Target, a winged helix DNA-binding domain-containing protein from Pseudomonadota: MNLHFDEMISAPCRLGILATLVPGIPVSFTEMKTATSLSDGNLHVQTRKLADVGYIRIDKVKRGRRSVTEFQITELGLDRLKLYVMKLKQVLDGATGETRPAGGSRPRDDSAVWA
Starting antibody, heavy and light variable domains: VH: QVQLQQPGAELVKPGTSMKLSCKASGYTFELYAIHWVKQRPGQGLEWIGMIHALTGLIKYNENFKSKATLTVDKSSSTAYMQFSSLTSEDSAVYYCVREGDYFTPSKGVLLYWGQGTTLTVSS VL: DIVLTQSPASLAVSLGQRATISCRASESLERESHNYLHWYQQKPGQPPKLLIFRASSLESGIPVRFSGSGSRTDFTLTINPVEADDVATYYCHQTLQTPWTFGSGTKLEIK

Co-folded model of the target and the binder:
Amino acid sequence: MNLHFDEMISAPCRLGILATLVPGIPVSFTEMKTATSLSDGNLHVQTRKLADVGYIRIDKVKRGRRSVTEFQITELGLDRLKLYVMKLKQVLDGATGETRPAGGSRPRDDSAVWA
Amino acid sequence: QVQLQQPGAELVKPGTSMKLSCKASGYTFELYAIHWVKQRPGQGLEWIGMIHALTGLIKYNENFKSKATLTVDKSSSTAYMQFSSLTSEDSAVYYCVREGDYFTPSKGVLLYWGQGTTLTVSS
Amino acid sequence: DIVLTQSPASLAVSLGQRATISCRASESLERESHNYLHWYQQKPGQPPKLLIFRASSLESGIPVRFSGSGSRTDFTLTINPVEADDVATYYCHQTLQTPWTFGSGTKLEIK
Repeated sequence: MNLHFDEMISAPCRLGILATLVPGIPVSFTEMKTATSLSDGNLHVQTRKLADVGYIRIDKVKRGRRSVTEFQITELGLDRLKLYVMKLKQVLDGATGETRPAGGSRPRDDSAVWA
Repeated sequence: QVQLQQPGAELVKPGTSMKLSCKASGYTFELYAIHWVKQRPGQGLEWIGMIHALTGLIKYNENFKSKATLTVDKSSSTAYMQFSSLTSEDSAVYYCVREGDYFTPSKGVLLYWGQGTTLTVSS
Repeated sequence: DIVLTQSPASLAVSLGQRATISCRASESLERESHNYLHWYQQKPGQPPKLLIFRASSLESGIPVRFSGSGSRTDFTLTINPVEADDVATYYCHQTLQTPWTFGSGTKLEIK
């Protein structure tokens, strides 16, 4: 069996960053530190790595007189995350014999994709 | 069926504090943000902020930061908005709203609306 | 903050005719080839109901007589043909940047 998982996503720090950004609303550097519990330096490194491959955007925006760093997931980042999760679910479905929910219950809720 | 249940009306006196509730059903509560929107009679709509129970993210419209506090109770699948000190300017309809599903084209769009709570602040 | 300016403030249209509602944004709403501008219908005593998302995508269950167009800063909601059930107030809404903002509304009436 040859399983290819996106190494940018597989790192725990980067997976946590992407998960926080899934809602699509911009997240500030301070908010991301709180959500992920990453140090300043580690957060800076990990977000740069994600931005370099195009999975997130990093914007400097003005809020009053201060410049605030904000993060957002890109369409590419979200698509790559979805693919990552779909691969894991395929493995789990094969191991447990589980099948997808019936078509009449196609969810608008992301939780059904994970189950 | 995503549903957000809100009390229909609340009557309160100025200077009191109050907590509006929004009970969610039909989905896994903590996976989606709950947004709050204000509408004064005959006026437009104002976004107050949002809270995401799983990630802990809370964002406020700056105009509401000193007025409202957003919280959740995961065990009862309920979101709350608490007012710090009510004035007549707070009289409005308040909606809670869930976004569309994250892995669909409508992600990040205010899709599922509660019926709204009409808050009246009068002496 | 991104300001959304709707015009007209009110509109009276005969049954079977076309209604056109405009929304102009103070900044471009385009990101990654998508426009983060949405249209809502609100009837008295009801919450807003999503009609169009991301400028031109029709929400499930909404009649095809509703359509959206435009990009960047200039957006249009078109109702064609107008039916009696369409008497409501219509709002544009942007989700590009916080705080999320709404237009001031356009009231549609049948003349």

Residues are numbered sequentially along each chain as shown. The structures, contacts and binding effects described here are all computational predictions, and none has been measured.

The heavy and light chains meet the target at a site built from three parts. The first is a loop, Pro23 to Ser28, with helix residues Ala19, Thr20 and Val22 just before it and Glu31 and Ala35 just after. The second is a helix carrying Glu75, Leu78, Leu81, Lys82 and Val85. The third is a pair of strand residues, Arg57 and Gln72. The surface is thus largely apolar, with acidic groups at Glu31, Glu70 and Glu75 and basic ones at Arg57 and Lys82. In the starting design, which is the first reference, heavy CDR-H2 and the light CDR-L3 residues Thr98 and Trp100 cover Ile25. Heavy CDR-H3 reaches Val22, Pro23 and the Leu78 helix, and light CDR-L1 lies over Arg57, Gln72 and Glu75.

The heavy Lys59 to Tyr variant shows far poorer predicted binding. Lys59, in CDR-H2, rests against target Ile25, hydrogen-bonds to the backbone of Pro26 and forms a salt bridge with Glu31. With Tyr59 the model finds no reliable placement for the antibody, so there are no new contacts to compare. The likely reason is charge: tyrosine is neutral and cannot replace the salt bridge to Glu31. The reference keeps Lys59.

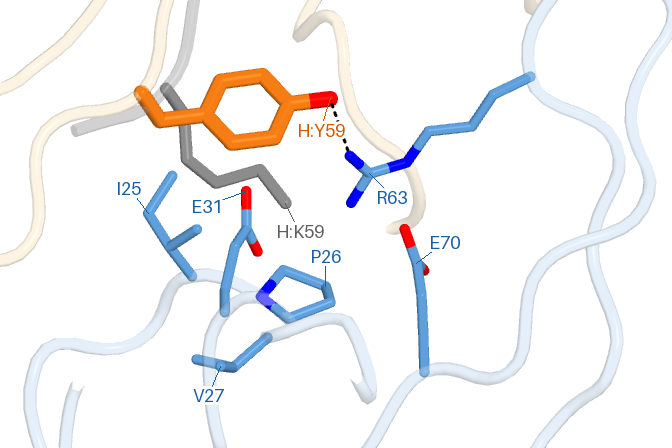
Close-up of heavy Lys59 to Tyr, with the old side chain in gray, the new one in orange and target residues Ile25, Pro26, Val27, Glu31, Arg63 and Glu70 in blue. These views use one predicted model apiece and draw its polar contacts as dashes; the text goes by what most predictions agree on, which may be fewer bonds.

Note re heavy Glu99 to Gln: it improves predicted affinity for the target. Glu99 sits in CDR-H3 and has only slight contact with target Pro23. Gln99 hydrogen-bonds to the backbone of Pro23, and the antibody shifts on the surface. After the shift, heavy Phe103 also reaches Leu81 and Val85 and light Tyr36 hydrogen-bonds to Glu75, while heavy His52 loses Pro23 and light His34 loses its hydrogen bond to Glu75. A neutral amide probably suits this loop better than a carboxylate does, though the wider shift may contribute as much. This variant becomes the reference.

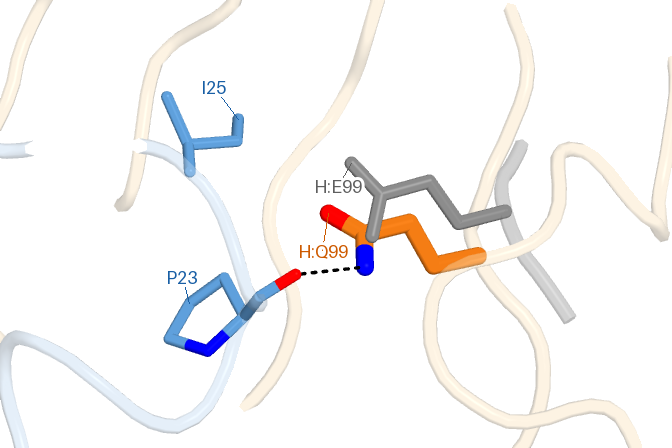
Close-up of heavy Glu99 to Gln beside target residues Pro23 and Ile25.

Heavy Tyr32 to Leu with light Arg31 to Tyr is a large loss for predicted binding. Heavy residue 32, in CDR-H1, has no lasting target contact as either tyrosine or leucine. Light Arg31, in CDR-L1, lies along target Arg57 despite the matching charge and hydrogen-bonds to Gln72. Tyr31 covers Arg57 and Thr74 but gives up the bond to Gln72. Elsewhere, heavy Phe103 loses Leu81 and Val85, and light Tyr36 loses its bond to Glu75. Heavy His52 regains Pro23, heavy Lys59 pairs with Glu70, and the backbone of light Leu96 bonds to Arg57, but these gains do not rescue the variant. The lost polar contact at light 31 may matter, yet the two mutations are not separated. The reference stays as it is.

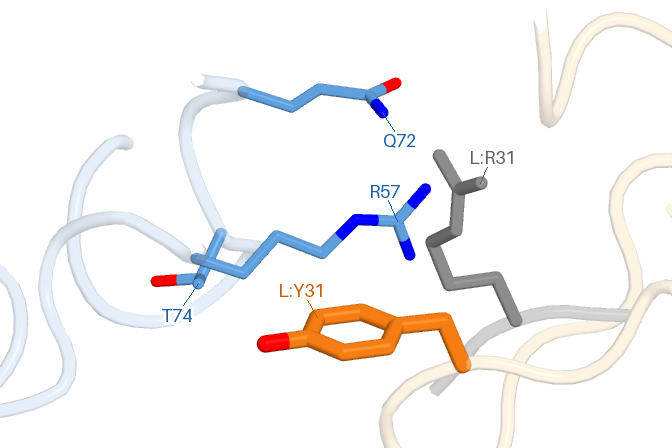
Close-up of light Arg31 to Tyr beside target residues Arg57, Gln72 and Thr74.

If heavy Met50 to Trp and light Trp100 to Phe are introduced together, the predicted verdict for binding will be impairment. Both residues sit over target Ile25, Met50 from CDR-H2 and Trp100 from CDR-L3. Trp50 keeps Ile25 and adds Pro23, Phe100 keeps Ile25, and heavy Gln99 now rests against Pro23. The one listed loss is a hydrogen bond from the backbone of light Thr98 to Arg63. The contacts therefore do not clearly explain the result, and the share of each mutation is unknown. The reference retains Met50 and Trp100.

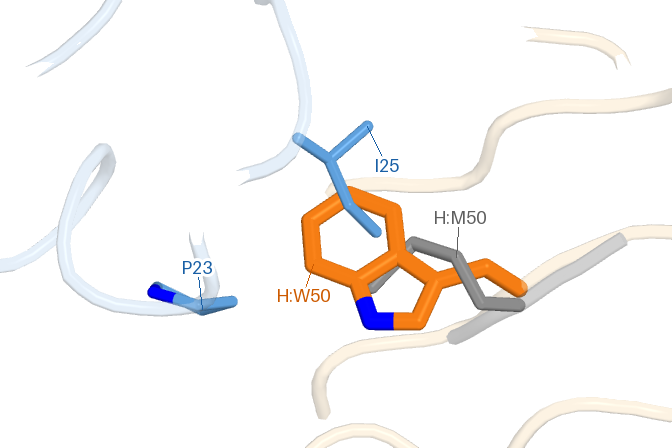
Close-up of heavy Met50 to Trp beside target residues Pro23 and Ile25.

What is modeled next is heavy Thr55 to Val, and it appears to leave predicted binding to the target about the same. Thr55, in CDR-H2, lightly touches target Ala19, Thr20 and Ala35. Val55 settles more firmly against Thr20, and light Thr98 gains contact with Pro26. Exchanging a hydroxyl for a methyl group adds apolar surface, but the change is probably too small to register alone. The mutation is not carried forward.

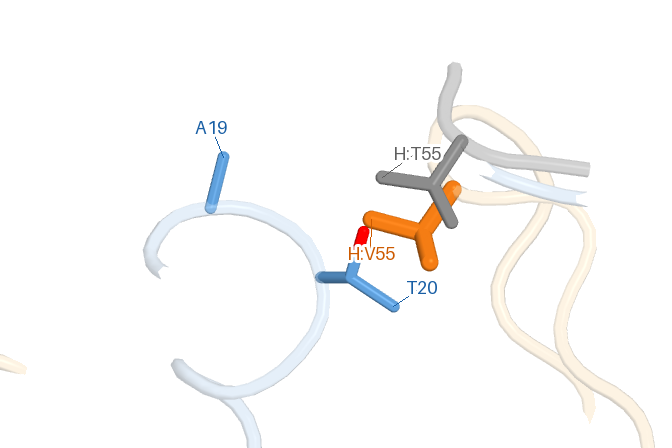
Close-up of heavy Thr55 to Val beside target residues Ala19 and Thr20.

The heavy Tyr102 to His variant shows poorer predicted binding. Tyr102, in CDR-H3, lies against target Val22 and Pro23, whereas His102 keeps Val22 and loses Pro23. Histidine is smaller and more polar than tyrosine, which probably makes it a weaker partner for this apolar patch. The reference keeps Tyr102.

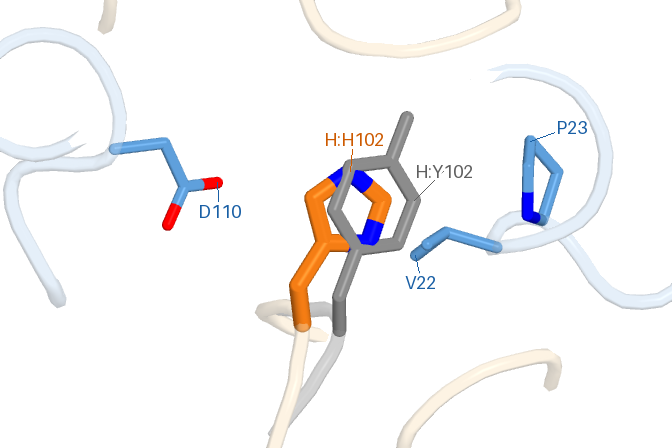
Close-up of heavy Tyr102 to His beside target residues Val22, Pro23 and Asp110.

Note re heavy Gly108 to Leu: it improves predicted affinity for the target. Gly108, in CDR-H3, has no side chain and only grazes target Pro23. Leu108 covers Gly24. The change has a price, since heavy Phe103 loses Leu81 and Val85 and light His34 no longer rests on Glu75. The added apolar side chain on the loop may outweigh those losses. Leu108 enters the reference.

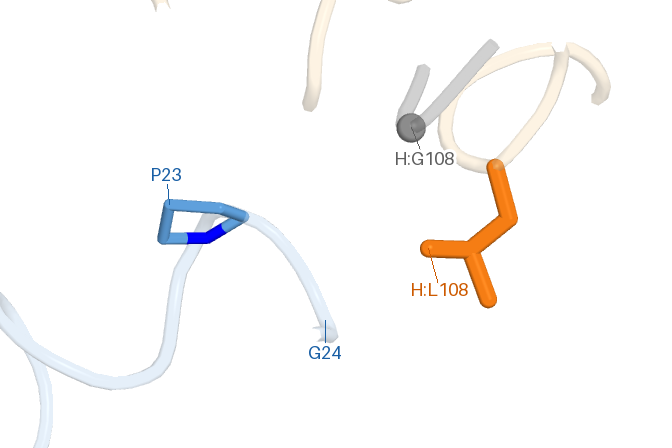
Close-up of heavy Gly108 to Leu beside target residues Pro23 and Gly24.

Heavy Phe103 to Leu with light Glu32 to Ser is a loss for predicted binding. Phe103, in CDR-H3, spans target Leu78, Lys82 and Val113, while Leu103 holds only Leu78. Light Glu32, in CDR-L1, sits against Thr74 and Glu75 and hydrogen-bonds to the backbone of Glu75, although its charge matches that of Glu75. Ser32 makes no lasting contact. Both replacements are smaller and both sites lose contact, so either or both may be responsible. Neither mutation is kept.

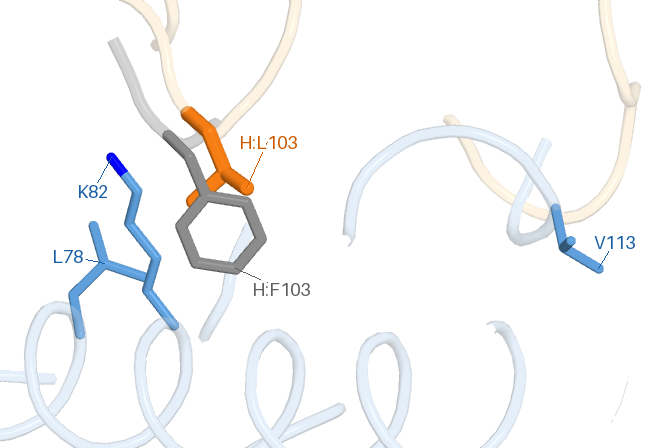
Close-up of heavy Phe103 to Leu beside target residues Leu78, Lys82 and Val113.

If heavy His52 to Phe and heavy Thr55 to Val are introduced together, the predicted verdict for binding will be improvement. His52, in CDR-H2, has slight contact with target Pro23, while Phe52 lies against both Thr20 and Pro23. Val55 covers Thr20 and Ala35, which Thr55 only brushes. Valine at 55 made little difference alone, so Phe52 may supply much of the gain, but that earlier test used a different reference and Phe52 is not tested by itself. Both mutations join the reference.

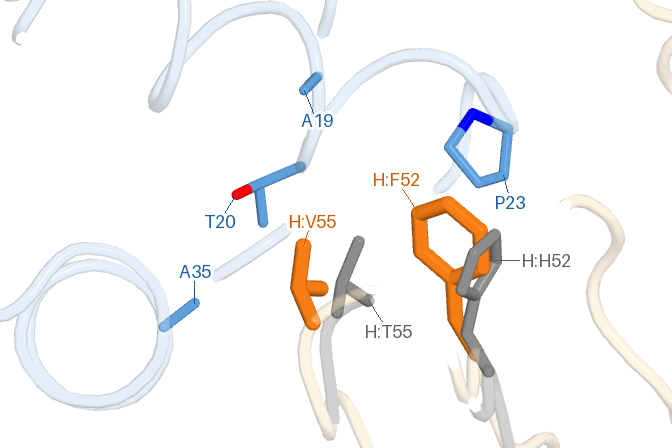
Close-up of heavy His52 to Phe and heavy Thr55 to Val beside target residues Ala19, Thr20, Pro23 and Ala35.

What is modeled here is heavy Phe52 to Tyr with light Ser57 to Asn, and the pair appears to leave predicted binding to the target about the same. Tyr52 keeps the contacts with target Thr20 and Pro23 and adds a hydrogen bond to the backbone of Ala19. Light residue 57, in CDR-L2, has no lasting contact before or after. The aromatic ring is common to both residues at 52 and may be what counts there, with the extra hydrogen bond bringing no visible benefit. The reference keeps Phe52 and Ser57.

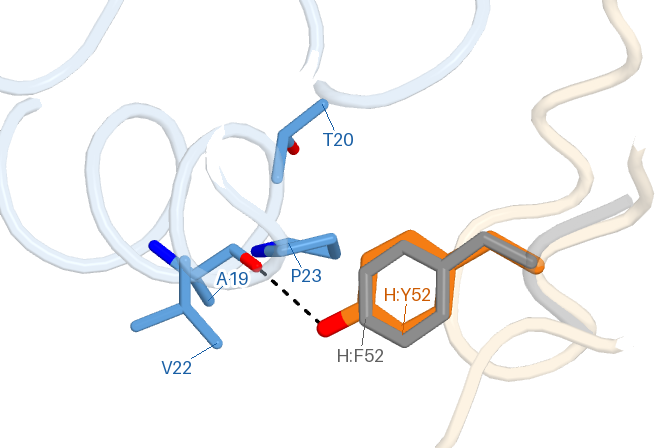
Close-up of heavy Phe52 to Tyr beside target residues Ala19, Thr20, Val22 and Pro23.

The variant with heavy Leu108 to Asn and light Thr98 to Trp shows poorer predicted binding. Leu108 covers target Gly24, but Asn108 makes only faint contact with Pro23, Gly24 and Glu75. Light Thr98, in CDR-L3, hydrogen-bonds to Arg63 through both side chain and backbone. Trp98 gives up those bonds and lies on Ile25 and Pro26, while neighboring light Trp100 loses Ile25. A new bond from the backbone of heavy Phe103 to Lys82 and a salt bridge from light Arg54 to Glu75 do not compensate. The bulk of Trp98 may crowd Trp100, but the mutations arrive together and their effects cannot be divided. Leu108 and Thr98 remain.

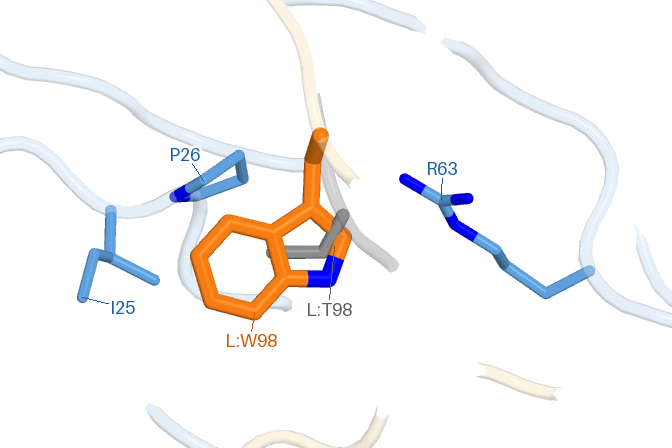
Close-up of light Thr98 to Trp beside target residues Ile25, Pro26 and Arg63.

Note re heavy Ala33 to Ile with light Glu30 to Ile: the pair leaves predicted affinity for the target about as is. Heavy Ala33, in CDR-H1, has no lasting target contact, whereas Ile33 rests against Pro23 and Ile25. Light residue 30, in CDR-L1, makes no lasting contact in either form. The antibody shifts, and light Arg31 now lies against Gln72. The contacts do not show why the added apolar surface brings no gain. The reference is unchanged.

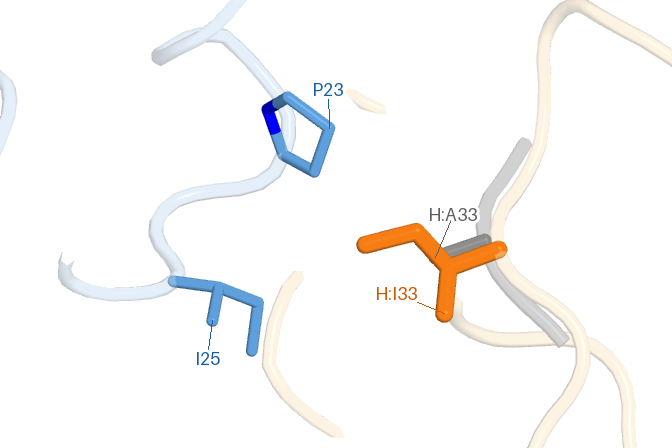
Close-up of heavy Ala33 to Ile beside target residues Pro23 and Ile25.

Heavy Val109 to Thr with light Thr98 to Leu is a gain for predicted binding. Heavy residue 109, in CDR-H3, has no lasting target contact as valine or threonine. Light Leu98 exchanges the hydrogen bonds to target Arg63 for contact with Pro26. At the same time heavy Phe103 reaches Val85 and bonds through its backbone to Lys82, light His34 rests on Glu75, and light Glu32 moves out of its unfavorable closeness to Glu75. Leucine is apolar and suits Pro26, a plausible source of the gain, but a contribution from Thr109 cannot be excluded. Both mutations enter the reference.

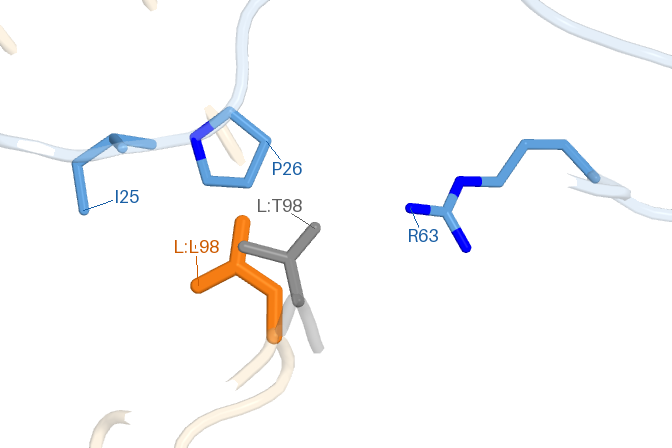
Close-up of light Thr98 to Leu beside target residues Ile25, Pro26 and Arg63.

If heavy Leu57 to Phe and heavy Phe103 to Leu are introduced together, the predicted verdict for binding will be impairment. Phe57, in CDR-H2, keeps target Val27 and Glu31 and adds Ile25. Leu103 keeps Lys82 and gains Val113, but loses Leu78, Leu81, Val85 and the backbone bond to Lys82. Heavy Val55 also leaves Thr20, and Lys59 leaves Ile25 while pairing with Glu70. The smaller, non-aromatic side chain at 103 probably covers the helix less well, though Phe57 may share in the loss. The reference does not change.

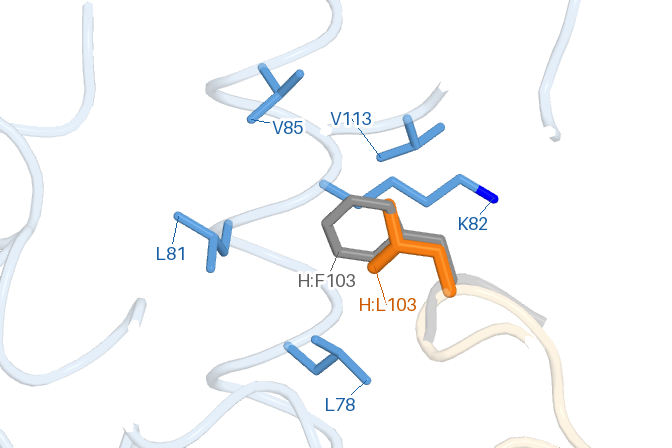
Close-up of heavy Phe103 to Leu beside target residues Leu78, Leu81, Lys82, Val85 and Val113.

The best design is therefore the reference carrying heavy His52 to Phe, Thr55 to Val, Glu99 to Gln, Gly108 to Leu and Val109 to Thr, with light Thr98 to Leu. Its predicted binding is far better than that of the starting antibody.

Final antibody, heavy and light variable domains: VH: QVQLQQPGAELVKPGTSMKLSCKASGYTFELYAIHWVKQRPGQGLEWIGMIFALVGLIKYNENFKSKATLTVDKSSSTAYMQFSSLTSEDSAVYYCVRQGDYFTPSKLTLLYWGQGTTLTVSS VL: DIVLTQSPASLAVSLGQRATISCRASESLERESHNYLHWYQQKPGQPPKLLIFRASSLESGIPVRFSGSGSRTDFTLTINPVEADDVATYYCHQTLQLPWTFGSGTKLEIK

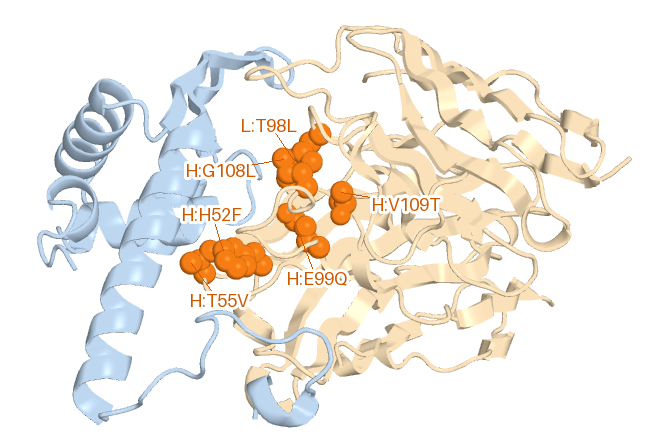
The whole final complex, with the target in pale blue, the antibody in pale orange and the side chains that differ from the start as orange spheres.

For this target, the predictions favor a mostly apolar antibody surface with a few well-placed polar groups. On the loop around Pro23 to Pro26, they favor an aromatic side chain at heavy 52, tyrosine at heavy 102, leucine at heavy 108 and, less certainly, leucine at light 98. A neutral glutamine at heavy 99 is preferred to glutamate, and a lysine at heavy 59 answers Glu31. On the Leu78 helix, the broad aromatic side chain of heavy Phe103 looks valuable, since leucine accompanies a loss both times it appears, though never alone.

Light Arg31 and Glu32 also appear worth keeping, even though each can lie near a like charge, but their replacements are tested only alongside other mutations. The clearest change to avoid is the loss of the lysine at heavy 59. Histidine at heavy 102 is also disfavored, and asparagine at heavy 108 and tryptophan at light 98 are suspect as a pair. Added contact is not a sufficient guide: tryptophan at heavy 50, phenylalanine at heavy 57 and isoleucine at heavy 33 all touch more of the target, yet no variant containing them is predicted to bind better.